# Mutating an antibody Fv against a Silvimonas surface-adhesin protein E-like domain-containing protein

Target sequence (residues cited without a prefix): MLPLLLATTLFSLDGTNQIDMDSVKRMGNVVTVRMATSGLKLDKDPRIANALSDLELDCTAHKARIVDSFYFDQGYKLVNKTPPHDSKLTPYTDDSVFALVEAKLCDVPALLPAPAPASTK

Starting Fv (heavy chain H: and light chain L:, each numbered sequentially): VH: EVQLVESGGGLVQPGGSLRLSCAASGFTVGDDYMHWVRQAPGKGLEWVASISPLKGKISYADSVKGRFTISADTSKNTAYLQMNSLRAEDTAVYYCARGPLVNFFLGGAYGMDYWGQGTLVTVSS VL: DIQMTQSPSSLSASVGDRVTITCRASQSVRGALAWYQQKPGKAPKLLIYSADDLESGVPSRFSGSRSGTDFTLTISSLQPEDFATYYCQQDYRRPRTFGQGTKVEIK

All structures and binding effects here are model predictions, so experiments might show something different.

## Design 1

With H:G108Y, L:D53P and L:Y92I, the binder's predicted hold on the target is far weaker. Originally, H:G108 grazes P91 and Y92, L:D53 forms a salt bridge with K88, and L:Y92 rests against T93 and D94. The variant cannot be placed reliably, so the cause is uncertain, though tyrosine may crowd the glycine's position. The starting Fv remains the baseline.

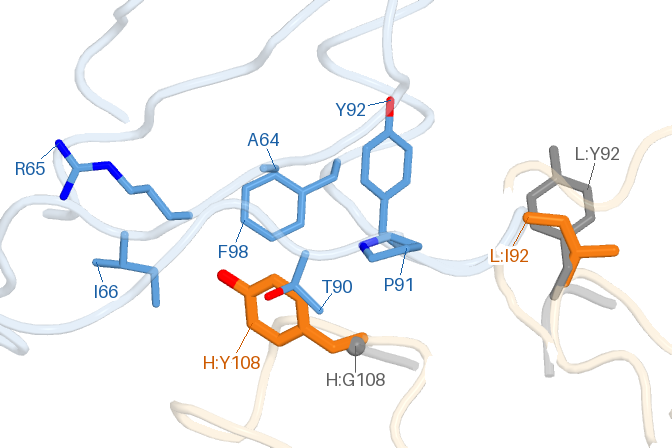
H:G108Y and L:Y92I near target I66, P91 and Y92, with old side chains gray, new ones orange and target residues blue. Throughout, dashed lines are the polar contacts of just the one model drawn; the text goes by what most predictions agree on, which may be fewer bonds.

## Design 2

H:A109N, H:Y110F and L:S50G make essentially no difference to modelled complex formation. H:N109 loses alanine's backbone hydrogen bond to P91, H:F110 still meets T90, and L:G50 trades P91 for a backbone hydrogen bond to K63. New salt bridges, H:K57 to D95 and L:D52 to K63, may offset the losses. The baseline stays.

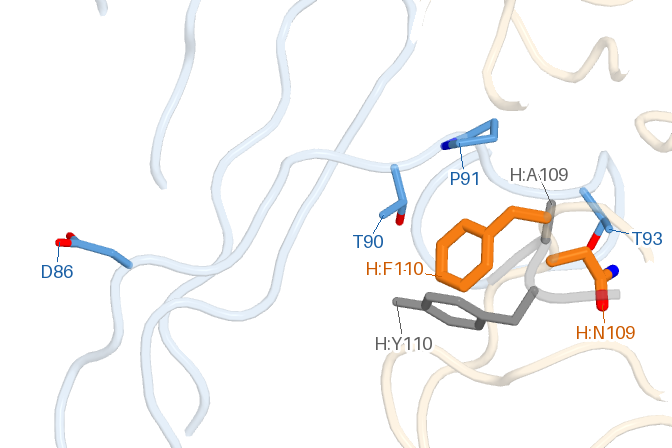
H:A109N and H:Y110F with target T90, P91 and T93.

## Design 3

For H:T28P, the computed verdict is an improved binder. Threonine in this CDR-H1 position has no lasting target contact, whereas proline lies against the loop residues D43 and K44. The added contact, perhaps helped by a stiffer backbone, seems to outweigh bringing H:D31 near the like-charged D43. This becomes the baseline.

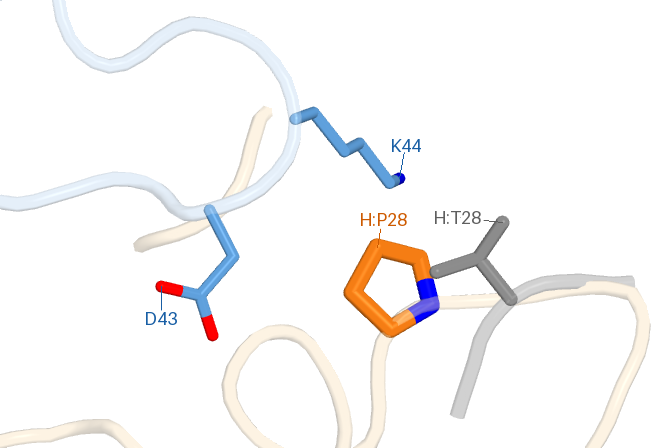
H:T28P with target D43 and K44.

## Design 4

In the H:D31A, L:R30L, L:D53W variant, the expected hold is much weaker. In the baseline, H:D31 touches K44, while L:R30 and L:D53 form salt bridges with E102 and K88. Removing these charges together may cost too much polar pairing, but no dependable complex emerges to show which matters. None is kept.

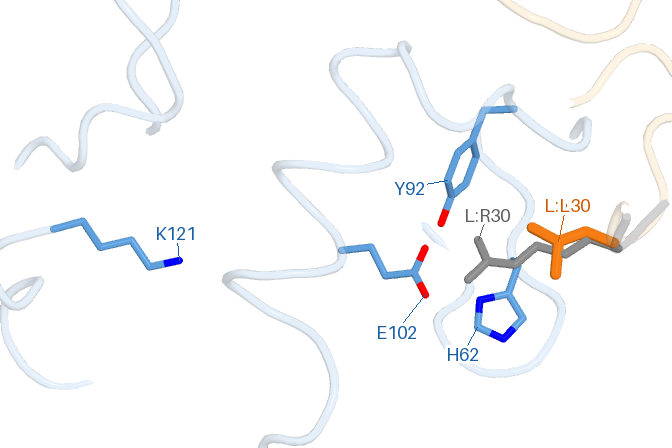
L:R30L with target H62, Y92 and E102.

## Design 5

H:F105Y, H:L106A and L:A32V bring a predicted gain in complex formation. In CDR-H3, H:Y105 keeps phenylalanine's contact with M35, leaves L40, reaches I66 and hydrogen-bonds to S53. Shrinking H:L106 gives up I66, V97 and most contact with F98, possibly making room for the tyrosine. L:V32 fits against P91 and Y92, where alanine only brushed P91. Credit cannot be divided, and all three enter the baseline.

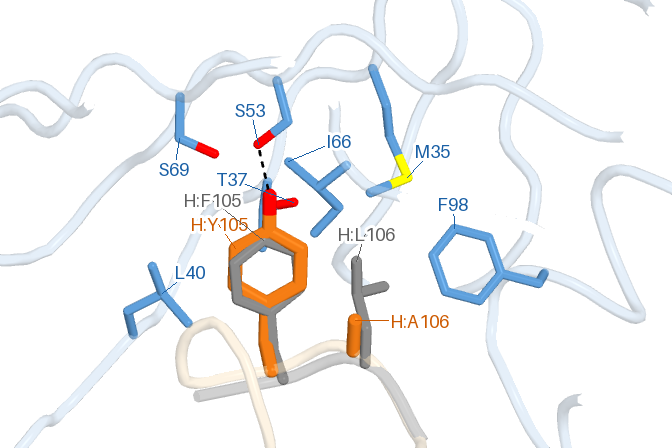
H:F105Y and H:L106A among target M35, S53, I66 and F98.

## Design 6

Combining H:Y105F, L:G31I and L:R94D gives a severely impaired binder in the prediction. H:F105 retains hydrophobic contacts but lacks the hydroxyl that bonds to S53. L:I31 reaches H62 and K63, and L:D94 loses arginine's light contact with the acidic D95. The binder also shifts, pulling H:P28 off D43 and K44, so the damage may extend beyond the mutated sites. The baseline stands.

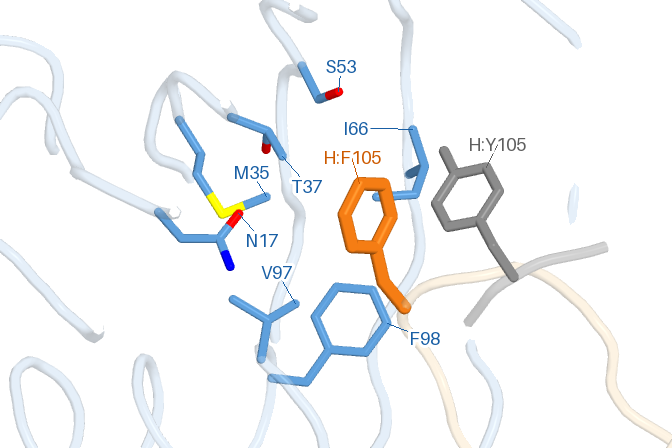
H:Y105F with target M35, S53, I66 and F98, the old binder overlaid on the new pose.

## Design 7

With H:P28L, H:K55R and H:Y110R, the modelled hold is about unchanged. H:L28 covers D43 and K44 as proline does, suggesting that the ring is not essential. H:R55 gains a hydrogen bond to the D95 backbone, while H:R110 gives up only a faint contact with T90. These mutations are not carried forward.

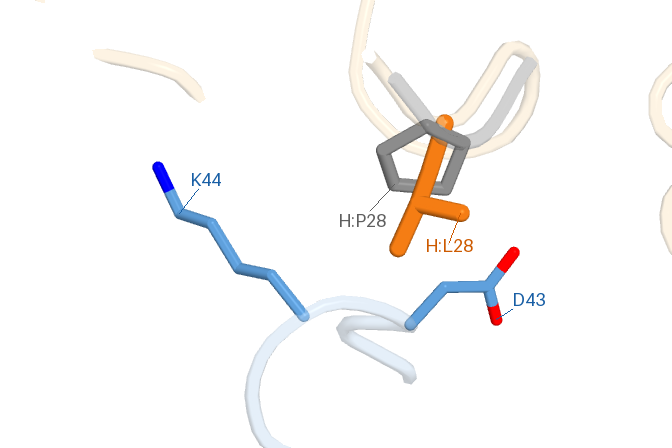
H:P28L with target D43 and K44.

## Design 8

The consequence of H:G108P, L:D91L and L:R93S is a computed gain in binding. H:P108 settles against T93, which glycine only skims, and may steady CDR-H3. L:L91 remains marginal to T93 but removes a charge near the acidic D94 and D95. L:S93 replaces a salt bridge to D94 with a hydrogen bond. Elsewhere, H:K55 engages T16 and H:Y105 reaches L55. The three mutations join the baseline together.

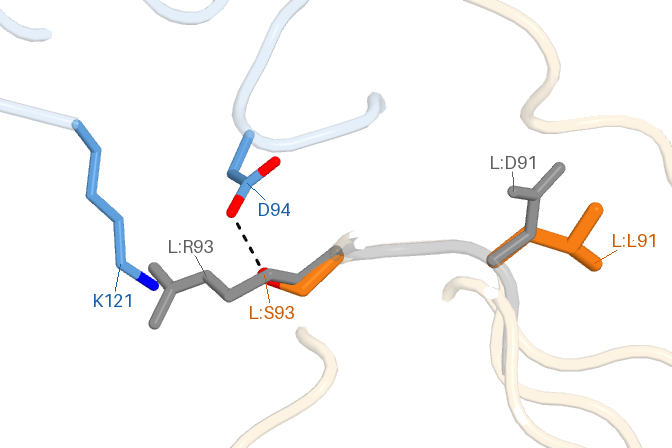
L:R93S and L:D91L with target D94 and K121.

## Design 9

For H:D31N, H:A109I and L:Y92N, the predicted verdict is a greatly impaired binder. H:D31 hydrogen-bonds to the D43 and K44 backbone, whereas asparagine bonds to that of K41. H:I109 meets T90, and L:N92 exchanges aromatic packing for further hydrogen bonding to D94. H:L54 and H:F104 both lose L42, suggesting that a loosened grip on that loop outweighs the new contacts. The baseline is retained.

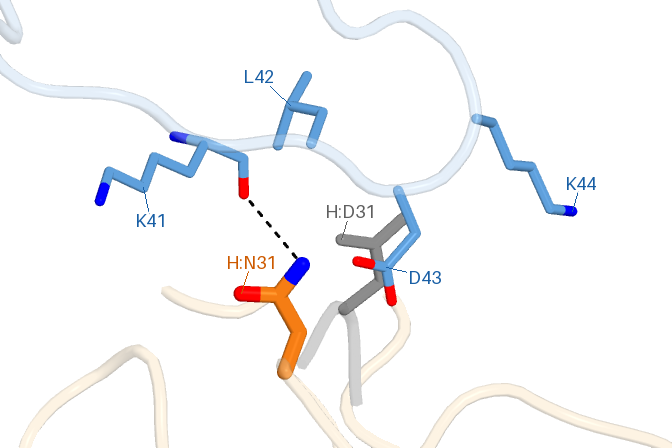
H:D31N beside target K41, L42, D43 and K44.

## Design 10

In the L:R96L variant, the expected hold stays much the same. Leucine loses arginine's salt bridge to D95, but H:K57 forms one instead. With several basic residues nearby, D95 appears able to switch partners. The baseline keeps L:R96.

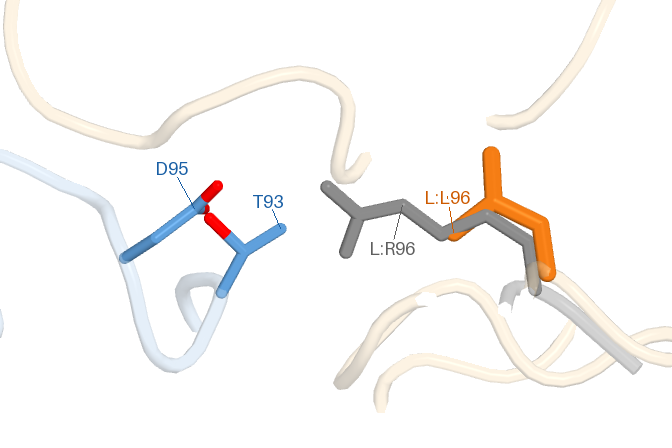
L:R96L with target T93 and D95.

## Design 11

H:D31W, H:G107D and L:L91Y cause a large loss in modelled complex formation. Tryptophan touches K44 but forfeits aspartate's hydrogen bonds to the loop backbone. H:D107 bonds to T93 and S96, yet puts a negative charge beside D95, while L:Y91 stays peripheral. Lost anchoring and charge repulsion are both plausible causes, and the baseline is left as it is.

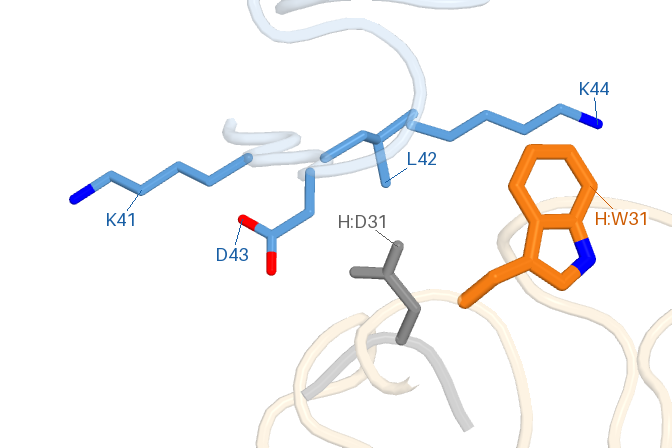
H:D31W beside target L42, D43 and K44.

## Design 12

L:S50W yields a roughly equivalent binder in the prediction. Serine contacts P91, and the larger indole also spreads over K88 and T90. However, H:P28 loses K44, H:L54 loses L42 and H:K55 loses its hydrogen bond to T16, which may cancel the benefit. The mutation is set aside.

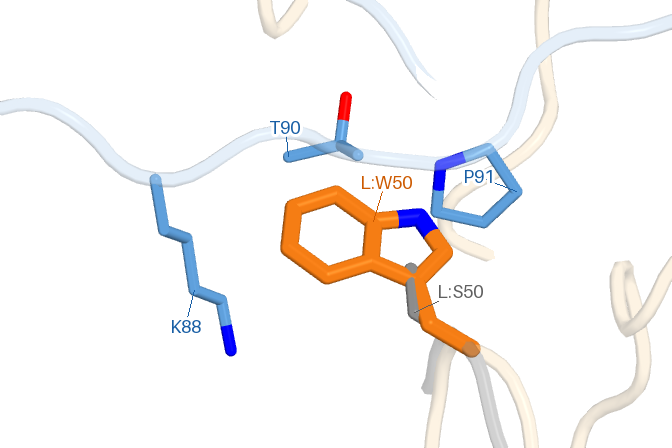
L:S50W with target K88, T90 and P91.

## Design 13

With H:P28G, H:L54M and L:Y92R, the computed hold is little changed. Glycine surrenders most of proline's contact, while flexible methionine extends from L42 to L40 and K41, perhaps compensating. L:R92 keeps the backbone hydrogen bond to D94, which needs no particular side chain. H:Y105 loses its bond to S53 but gains one to S96 through its backbone. The baseline stays.

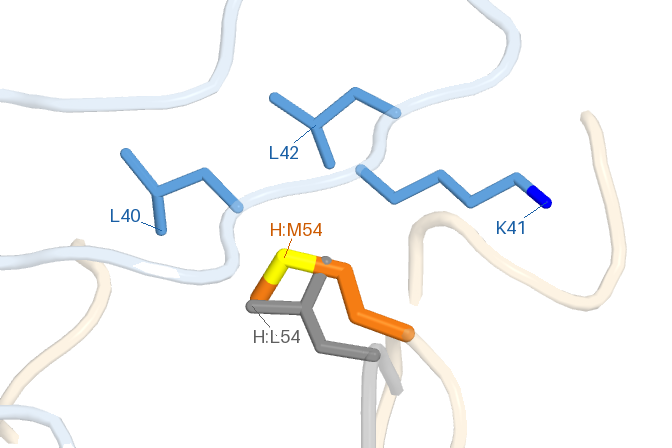
H:L54M with target L40, K41 and L42.

## Design 14

L:R30D, L:D53E and L:S93R make no appreciable difference to predicted binding. L:D30 still touches H62 but loses the hydrogen bond to it and the E102 salt bridge. L:E53 preserves the pairing with K88, and L:R93 restores a salt bridge to D94. These charge pairs seem open to exchange, and none of the mutations is adopted.

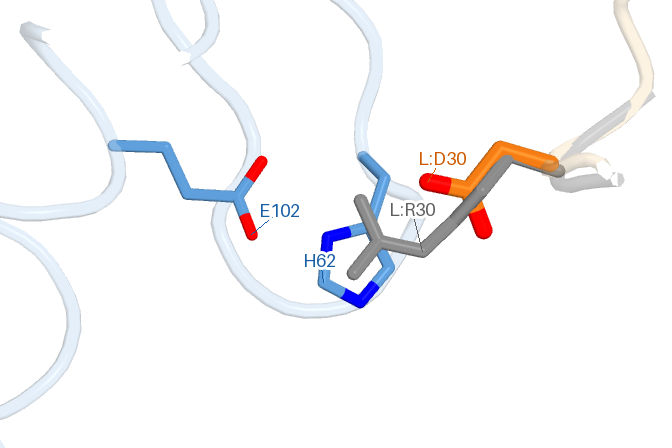
L:R30D with target H62 and E102.

## Design 15

For H:D31Y, H:Y105F and L:G31A, the modelled verdict is an impaired binder. H:Y31 holds K44 but releases L42 and D43, and H:P28 also leaves that loop. H:F105 keeps the hydrophobic and backbone contacts but cannot hydrogen-bond to T37 or S53. L:A31 grazes P91 just as glycine does, so the heavy-chain mutations are the likelier causes. The baseline stands.

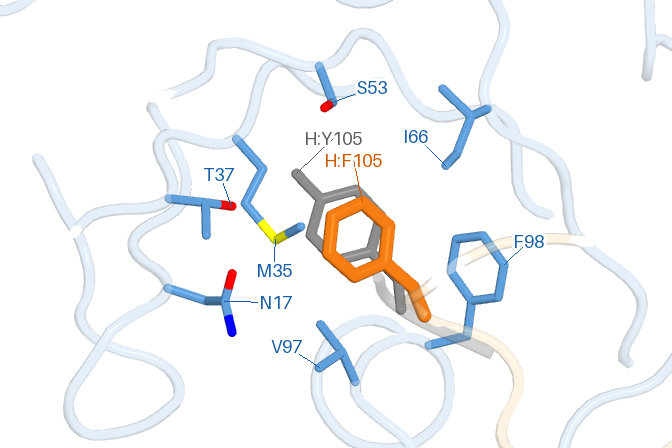
H:Y105F among target M35, T37, S53 and F98.

## Design 16

In the H:P28I, H:F104L, L:D53S variant, the predicted hold is essentially unchanged. Isoleucine maintains contact with D43 and K44. H:L104 keeps L40 but loses L42 and Y71, and L:S53 drops the K88 salt bridge. The contacts do not explain why these losses cost so little. The baseline is kept.

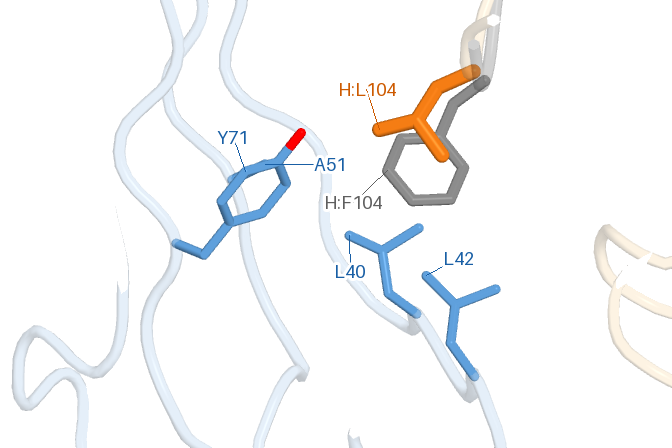
H:F104L with target L40, L42 and Y71.

## What the predictions favor

Design 8 is the best overall, with far stronger predicted binding than the starting Fv. It carries H:T28P, H:F105Y, H:L106A, H:G108P, L:A32V, L:D91L and L:R93S.

Final sequence: VH: EVQLVESGGGLVQPGGSLRLSCAASGFPVGDDYMHWVRQAPGKGLEWVASISPLKGKISYADSVKGRFTISADTSKNTAYLQMNSLRAEDTAVYYCARGPLVNFYAGPAYGMDYWGQGTLVTVSS VL: DIQMTQSPSSLSASVGDRVTITCRASQSVRGVLAWYQQKPGKAPKLLIYSADDLESGVPSRFSGSRSGTDFTLTISSLQPEDFATYYCQQLYSRPRTFGQGTKVEIK

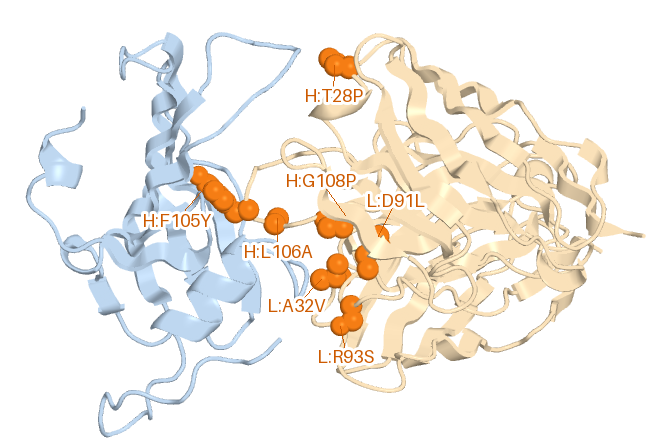
The whole final complex, with the target pale blue, the binder pale orange and side chains that differ from the start as orange spheres.

At the center, the predictions favor tyrosine at H:105, with its ring among M35, L55, I66, V97 and F98 and its hydroxyl bonding to T37 and S53. Both designs restoring phenylalanine fare worse, although each carries other mutations. Around it, the best design uses small H:A106, rigid H:P108 against T93, and hydrophobic L:V32 against P91 and Y92.

The target loop from L40 to K44 suits nonpolar side chains at H:28, H:54 and H:104, with some freedom in shape. It also appears to favor H:D31, which hydrogen-bonds to its backbone despite the nearby D43. Every design replacing that aspartate loses predicted binding, though none replaces it alone.

The acidic D94 and D95 suit hydrogen-bonding or basic partners at L:93, L:94 and L:96, along with the backbone of L:92. Individual salt bridges to these residues, K88 or E102 appear replaceable, and extra bulk at L:50 brings no predicted gain.

The changes to avoid, on evidence from combined mutations, are losing H:D31 or the H:Y105 hydroxyl, placing acidic side chains near D95, crowding H:108 or H:109 with bulky hydrophobic residues, and stripping several interface charges at once.